Mutations in an antibody Fv directed at an RT0821/Lpp0805 family surface protein

Target, from Niveibacterium (possibly a single domain): MQVRRFTYMCALGLVLGAQQAAAFNIQFASEVPSAHFSEADRATHEQMLRTLLATAPDGKRMSWDNPGTRSGGAAVARRTTAQQGKRCRDVQIKTYFRALKADNTMRACQGEDGNWTLAN

Starting Fv: VH: EVQLVQSGAEVKKPGSSVKVSCKASGGNFSEDIISWVRQAPGQGLEWMGGYDIKKGKANYAQKFQGRVTITADESTSTAYMELSSLRSEDTAVYYCARSMFNPFPPDKDGNRALHYWGQGTLVTVSS VL: DIQMTQSPSSLSASVGDRVTITCRASQSISDKVNWYQQKPGKAPKLLIYDADKFFSGVPSRFSGSGSGTDFTLTISSLQPEDFATYYCQQHYSTRYTFGQGTKLEIK

Computed backbone of the complex, before any changes:
Amino acid sequence: MQVRRFTYMCALGLVLGAQQAAAFNIQFASEVPSAHFSEADRATHEQMLRTLLATAPDGKRMSWDNPGTRSGGAAVARRTTAQQGKRCRDVQIKTYFRALKADNTMRACQGEDGNWTLAN
Amino acid sequence: EVQLVQSGAEVKKPGSSVKVSCKASGGNFSEDIISWVRQAPGQGLEWMGGYDIKKGKANYAQKFQGRVTITADESTSTAYMELSSLRSEDTAVYYCARSMFNPFPPDKDGNRALHYWGQGTLVTVSS
Amino acid sequence: DIQMTQSPSSLSASVGDRVTITCRASQSISDKVNWYQQKPGKAPKLLIYDADKFFSGVPSRFSGSGSGTDFTLTISSLQPEDFATYYCQQHYSTRYTFGQGTKLEIK
């Protein structure tokens, strides 16, 4: 199994900043809006993401909302290319739960089964 | 849980007025826009007006300007619609609906759908 | 006031069909269209807001599209519970207006 680039950066940070990185990640994970989504809201969020990745052209924003739980999400895909024989897209994802907000960009690639997974 | 509960059905004579109440629960009523929408038997939906509770400002459809008054009482979380000078064609089901504040990072305000609706109030106007 | 014209006014379809309902605005209204479902004797329910945005709890077979003057509600695979009347509604103006409705009936 290849050690990921994150692990090497984490190992270097583990000497001095790894506790801070881990504590930082844990604290931000517990404060990430998606950690607080209800089952229905999480299902809607994932459905929005699947629809975005599968069907939306680059630059088209998709979103969902639940004002009753004060939860929501939006995403946009960009830079759709072939990468190692797979269709890959940059996806910027914004989430909201009450006062908590997050804005993350990641790269996802579509496997032969049609499912999307994170890439480098 | 978000809920809107309206007052009961009413039978009115022509020329009189009716006042329908709509009690909201859940969410933050002070940030709502409350709309009133009516539906005559066998007919479509007709927006009558709305009230922005935070701004204290009403806005009415042109057809109802001068006959409808929409108000809210924040202390009881209750909105009201009063329709005056009733005629037989005012026979309808009257719905309240709430447009809740959407705090999700909007590129624009105005994400103000009619998110939740009351059960409706039948108002019958007959001689 | 901004007029919203729906088509068709009614249609018949079978379970499993893909159904498309359209709504045309009398002027450009950006993406400021909402879609509602109403069953007999019941209050309307929000399906789609601002043309194509998902509302939590709405089945994924419902989707919306369009901008400007032409808007579409699509049901990808019709279910028995989807037989109802559908309304579009603009909120571009502070004076909202509804389309006249589209009644979807079982074939």
């Amino acid at each position: 199994m290849q050690v990921r680039r994150f692990t090497y950066m984490c190992a270097l940070g583990l000497v001095l900043g790894a506790q801070q990185a881990a504590a930082f990640n844990i604290q931000f994970a517990s404060e990430v809006p998606s950690a607080h989504f209800s089952e229905a809201d999480r299902a809607t969020h994932e459905q929005m993401l699947r629809t975005l990745l599968a069907t939306a052209p680059d630059g088209k924003r998709m979103s969902w909302d639940n004002p009753g739980t004060r939860s929501g999400g939006a995403a946009v895909a960009r830079r759709t290319t072939a990468q190692q024989g797979k269709r890959c897209r940059d996806v910027q994802i914004k989430t909201y739960f009450r006062a908590l907000k997050a804005d993350n960009t990641m790269r996802a690639c579509q496997g032969e089964d049609g499912n999307w997974t994170l890439a480098n | 849980e978000v809920q809107l509960v309206q007052s009961g059905a009413e039978v009115k004579k022509p020329g009189s007025s009716v006042k329908v109440s709509c009690k909201a629960s859940g969410g933050n009523f002070s940030e709502d826009i409350i709309s009133w929408v009516r539906q005559a038997p066998g007919q479509g939906l007709e927006w009558m007006g709305g009230y922005d509770i935070k701004k204290g400002k009403a806005n009415y459809a042109q057809k109802f300007q001068g006959r409808v008054t929409i108000t809210a009482d924040e202390s009881t979380s209750t909105a009201y619609m009063e329709l005056s000078s009733l005629r037989s064609e005012d026979t309808a089901v009257y719905y309240c609906a709430r447009s809740m504040f959407n705090p999700f990072p909007p590129d624009k305000d105005g994400n103000r759908a009619l998110h939740y609706w009351g059960q409706g109030t039948l108002v019958t106007v007959s001689s | 006031d901004i007029q919203m014209t729906q088509s068709p006014s009614s249609l018949s379809a079978s379970v499993g069909d893909r159904v498309t309902i359209t709504c045309r605005a009398s002027q450009s209204i950006s993406d400021k269209v909402n879609w509602y479902q109403q069953k007999p004797g019941k209050a309307p329910k929000l399906l789609i807001y601002d043309a194509d945005k998902f509302f939590s709890g709405v089945p994924s077979r419902f989707s919306g599209s369009g901008s400007g003057t032409d808007f579409t509600l699509t049901i990808s695979s019709l279910q028995p519970e989807d037989f109802a009347t559908y309304y579009c509604q603009q909120h571009y103006s502070t004076r909202y207006t509804f389309g006249q409705g589209t009644k979807l009936e079982i074939k």

The site spans a target helix (D41 to T51), a strand with flanking loops (K60 to P67), and a sheet surface around A74 and Y96. Light-chain (LC) CDR-L2 lies along the strand and helix, while heavy-chain (HC) CDR-H3 reaches P67 and the sheet. Numbering is sequential within each chain, and residues without an HC or LC label are the target's. All structures and effects reported here are computed, not measured. Each design is built on, and compared with, the best so far, called the template.

(1) When LC D52G+F54G+F55I is assessed, it is predicted to underperform the template by far. No reliable pose emerges. In the template, LC D52 pairs with K60, LC F54 nestles among Q47, M48, T51, M62 and W64, and LC F55 touches P67. Glycines probably strip away anchoring and loosen the loop, though the mutations cannot be judged separately.

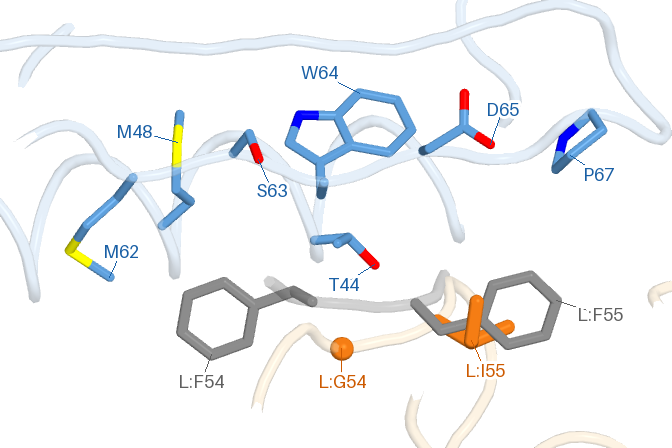
LC F54G+F55I near target M48, W64 and P67, with old side chains gray, new ones orange and target residues blue. Each close-up shows one of several predicted models, with close polar atoms joined by dashes; some don't hold up in repeat predictions, and the text doesn't count them.

(2) In the LC K53Y+F55Q+S56L variant, predicted binding is much weaker than in the template. The complex is not placed with confidence. Originally, LC K53 touches S63 and LC S56 hydrogen-bonds to D41. Leucine cannot replace that hydroxyl, which may be part of the cost.

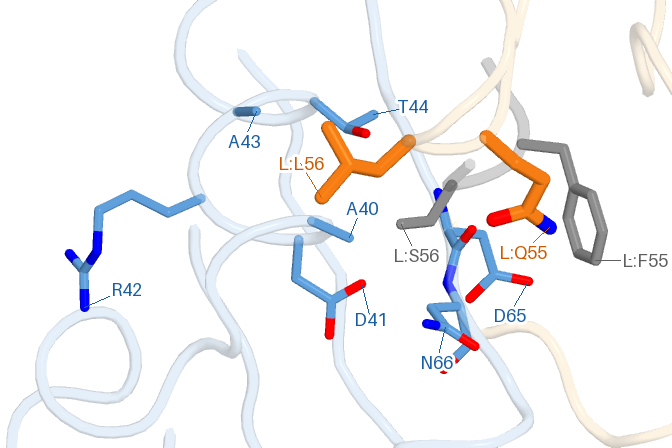
LC S56L+F55Q, laid onto the earlier design's pose, near target D41, T44 and D65.

(3) Against the target, the LC Y49I form is predicted to perform better than the template. The framework tyrosine rests against D65, which isoleucine only grazes. HC N102 gains contact with P67, R70 and Y96, while HC F104 leaves G72, G73 and A74. Removing the ring may let CDR-H3 settle differently. This design becomes the template.

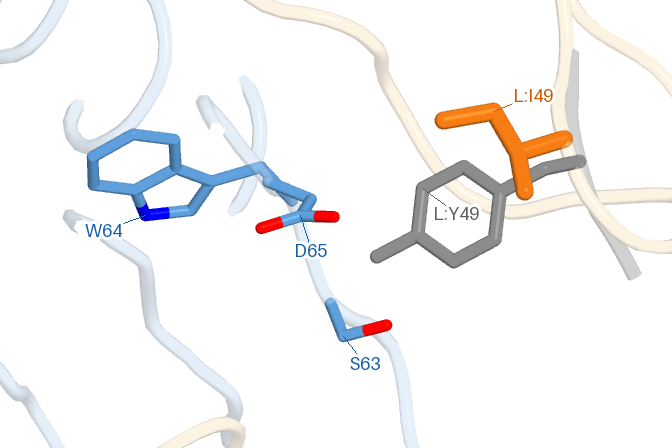
LC Y49I beside target S63, W64 and D65.

(4) The HC M100A variant's predicted affinity is far lower than the template's. Methionine lies against P67, and with alanine no dependable pose is found. A methyl group is probably too short to cover the proline or support the loop.

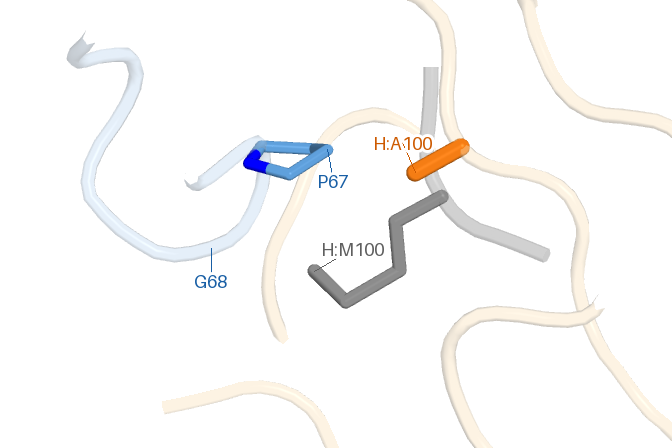
HC M100A beside target P67 and G68.

(5) On assessment, HC N102R underperforms the template in the prediction. Asparagine hydrogen-bonds to D65 and Y96 and touches P67 and R70. Arginine forms a salt bridge with D65 but gives up the other partners, and HC P105 loses Y96. The charge pair apparently does not repay the loss of a compact fit.

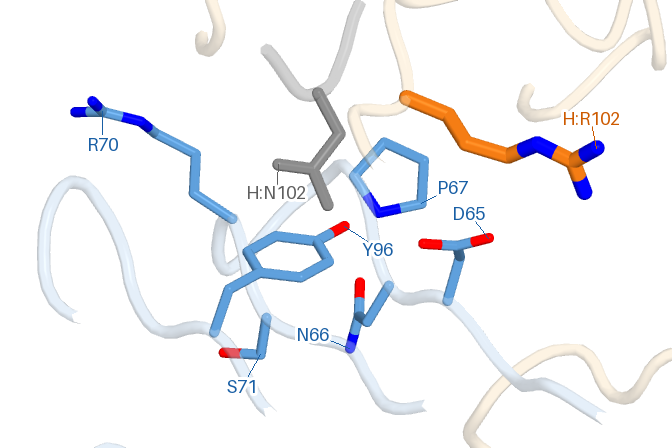
HC N102R among target D65, P67, R70 and Y96.

(6) In the HC F104R variant, modelled binding is much weaker than in the template. Phenylalanine here lies against R98, A99 and K101, whereas arginine yields no credible pose. Another positive charge is plausibly unwelcome among these basic residues.

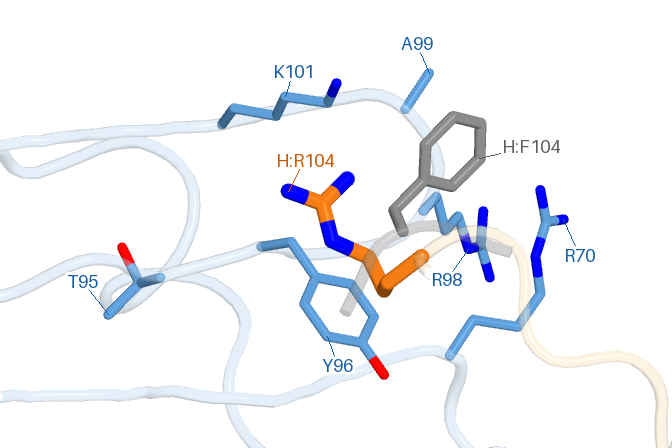
HC F104R near target Y96, R98 and K101.

(7) The HC P106K + LC D52N+F54I form is expected to perform far worse against the target than the template. Its placement is unreliable. The mutations remove a proline resting on G73, A74, K94 and Y96, the charge paired with K60, and the ring beside W64. Any of these losses could be responsible.

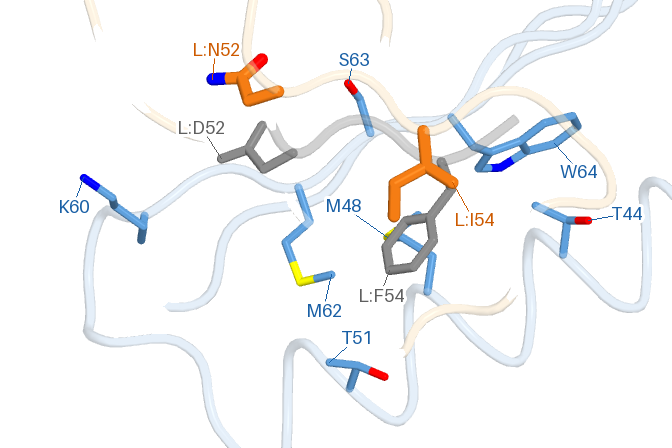
LC F54I+D52N near target M48, K60, M62 and W64.

(8) Compared with the template, LC F55L has a much lower computed affinity. Phenylalanine contacts P67, but leucine merely brushes T44 and D65, and HC N102 loses its packing against P67, R70 and Y96. The ring may help hold CDR-L2 and CDR-H3 in position together.

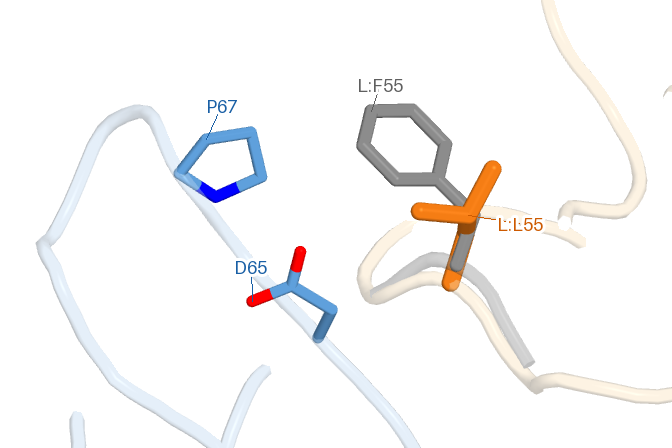
LC F55L beside target D65 and P67.

(9) Assessed alone, LC F54N is predicted to fall far short of the template. No trustworthy pose remains. A small polar amide is probably a poor substitute for a ring lodged among M48, T51, M62 and W64.

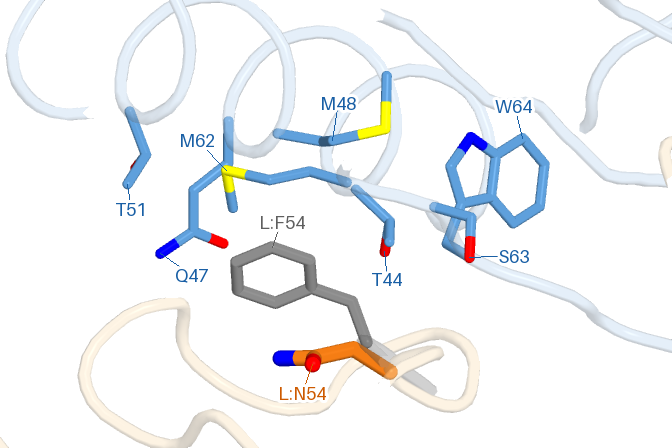
LC F54N among target M48, T51, M62 and W64.

(10) With LC S56R, the predicted bond to the target is far weaker than the template's. Serine fits against W64 and N66, hydrogen-bonding to D41 and, through its backbone, to D65. Arginine gives no convincing pose despite the acidic neighbors, suggesting that space matters more here than charge.

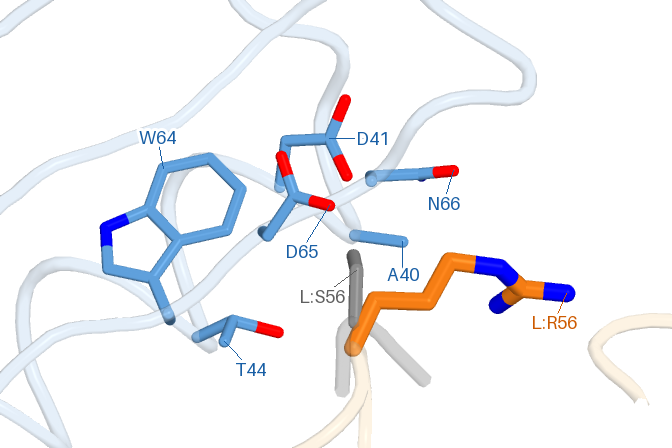
LC S56R near target D41, W64, D65 and N66.

(11) Against the target, the HC F101Y+A113P + LC K53D form is modelled as performing better than the template. Neither HC position makes steady target contact before or after. LC K53 only leans on S63 and W64, whereas aspartate hydrogen-bonds to the side chain and backbone of S63. HC H115 also gains a hydrogen bond to D65, and LC D52 reaches M62. The aspartate offers the most visible explanation, but the HC mutations may help by shaping the loop. All three enter the template.

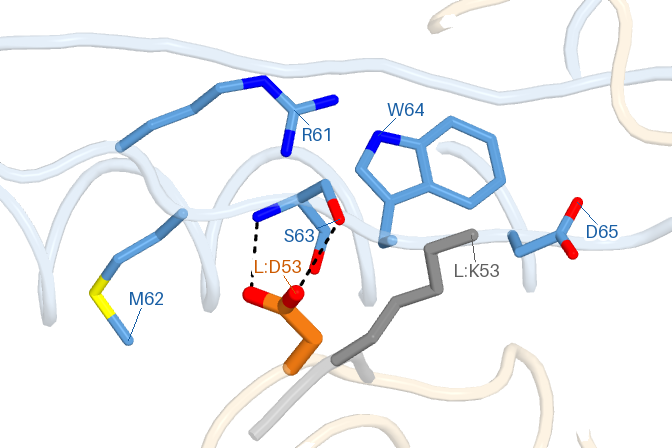
LC K53D beside target M62, S63 and W64.

(12) The HC F104L variant's expected affinity is higher than the template's. Leucine keeps the contacts that phenylalanine now makes with K94, T95 and Y96, and adds G73. The HC P105 backbone gains a hydrogen bond to R61, although HC N102 loses its bond to Y96. A smaller nonpolar group seems to seat the loop better on the sheet. The mutation is carried forward.

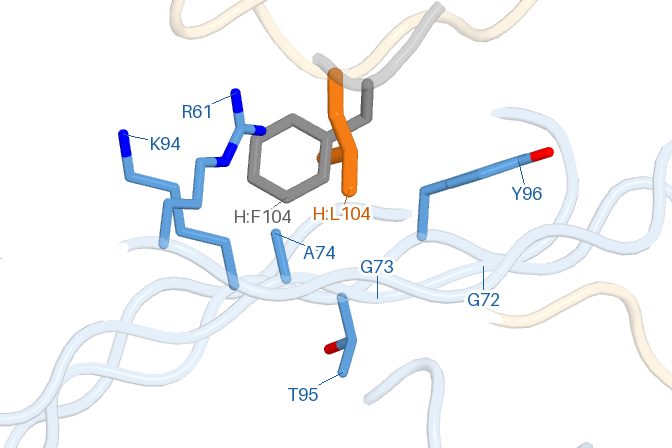
HC F104L near target G73, K94, T95 and Y96.

(13) When assessed, LC F54K underperforms the template by a wide predicted margin. Lysine makes no lasting target contact, forfeiting both the pocket and the backbone pairing with S63 and D65. The hydrogen bonds from HC H115 to D65 and HC Y116 to N66 also disappear. The largely nonpolar pocket presumably disfavors a charge.

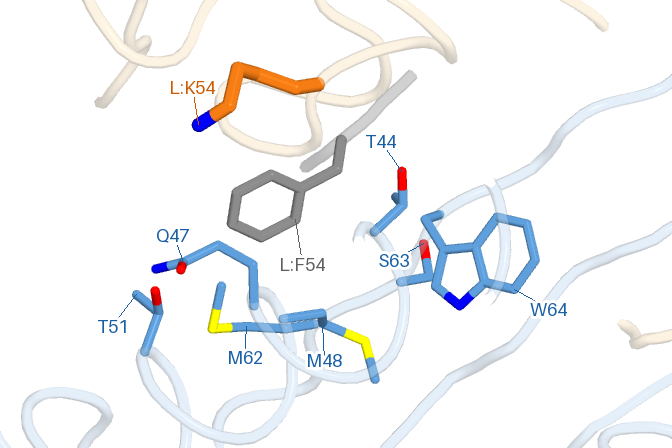
LC F54K near target M48, M62 and W64.

(14) In the HC M100Y+P105Y + LC S56L variant, computed binding is much weaker than in the template. The pose shifts. HC Y100 still touches P67, and HC Y105 meets R61 and A74 without the former backbone bond to R61. LC L56 loses the hydrogen bonds to D41 and T44, moves toward Q47 and M48, and pairs its backbone with S63 instead of D65. This slip along the strand may underlie the drop, but no mutation is isolated.

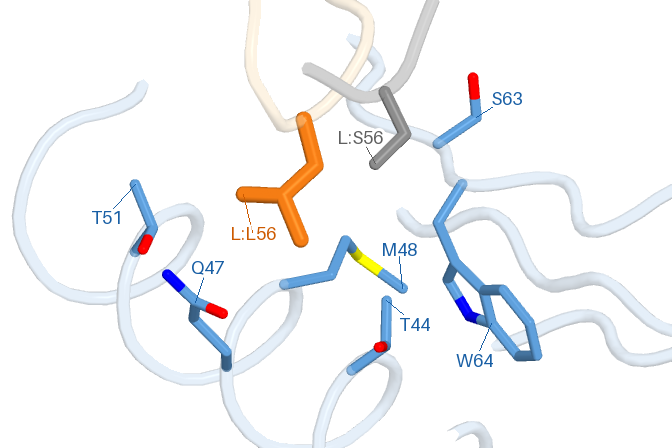
LC S56L near target T44, M48, S63 and W64, with the old binder laid onto the new pose.

(15) The LC F54Y form is predicted to perform worse against the target than the template. Tyrosine preserves the backbone pairing, touches T44 and hydrogen-bonds to T51, but loses M62. The pocket seems to accept the ring while making poor room for its hydroxyl.

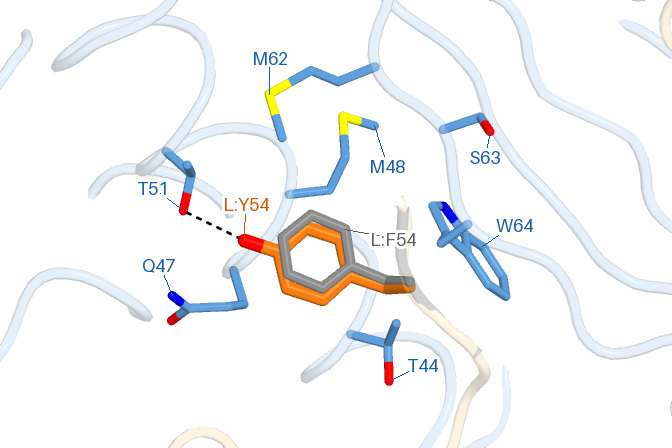
LC F54Y among target T44, M48, T51, M62 and W64.

(16) For HC L104F+P105W + LC D53K, modelled affinity is lower than the template's. Tryptophan occupies the surface at G73, K94 and Y96, while the restored phenylalanine moves toward R98 and K101. The backbone bond to R61 is lost, and lysine scarcely reaches S63. Undoing earlier mutations may explain the decline, leaving tryptophan's own effect unknown.

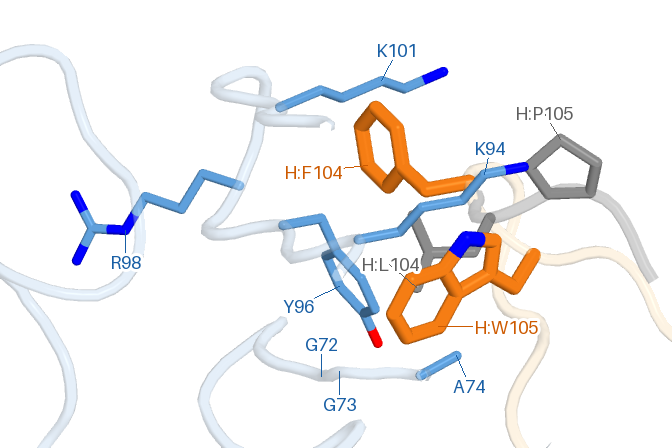
HC L104F+P105W near target G73, K94, Y96, R98 and K101.

(17) On assessment, LC D52E is predicted to perform about like the template. Glutamate keeps the salt bridge with K60 and drops the contact with M62, so either acid appears to serve. The template is unchanged.

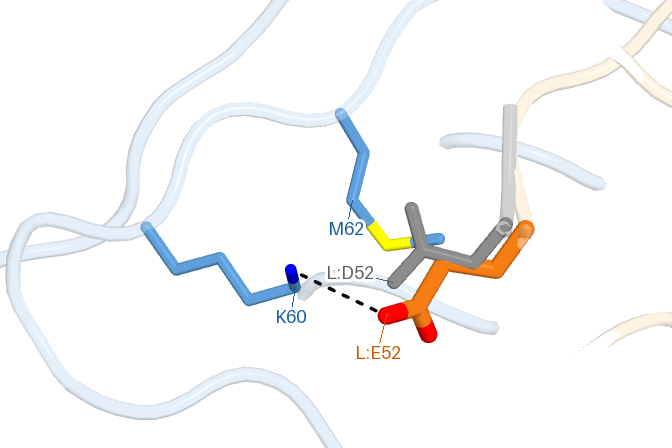
LC D52E beside target K60 and M62.

The best design is design 12, carrying HC F101Y+A113P+F104L + LC Y49I+K53D. It has a confidently modelled interface and is predicted to bind far better than the starting Fv.

Final Fv: VH: EVQLVQSGAEVKKPGSSVKVSCKASGGNFSEDIISWVRQAPGQGLEWMGGYDIKKGKANYAQKFQGRVTITADESTSTAYMELSSLRSEDTAVYYCARSMYNPLPPDKDGNRPLHYWGQGTLVTVSS VL: DIQMTQSPSSLSASVGDRVTITCRASQSISDKVNWYQQKPGKAPKLLIIDADDFFSGVPSRFSGSGSGTDFTLTISSLQPEDFATYYCQQHYSTRYTFGQGTKLEIK

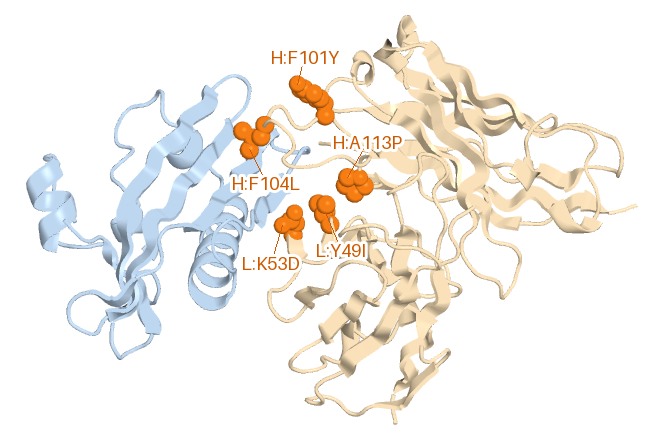
The final complex, with the target pale blue, the binder pale orange and side chains that differ from the start as orange spheres.

The predictions favor a CDR-L2 whose backbone pairs with S63 and D65, with phenylalanine at LC 54 filling the pocket by M48, M62 and W64, and a small serine at LC 56 bonding to D41 and T44. They support an acid at LC 52 facing K60 and, less certainly, aspartate at LC 53 facing S63. Isoleucine is preferred to tyrosine at LC 49, and phenylalanine to leucine at LC 55, although that ring makes no steady target contact in the final model. In CDR-H3, they favor methionine at HC 100 against P67, compact asparagine at HC 102 and leucine at HC 104 on the sheet near Y96, with HC H115 and HC Y116 bonding to D65 and N66. They disfavor polar or charged replacements at LC 54, bulk at LC 56, truncation at HC 100, and arginine at HC 102 or HC 104.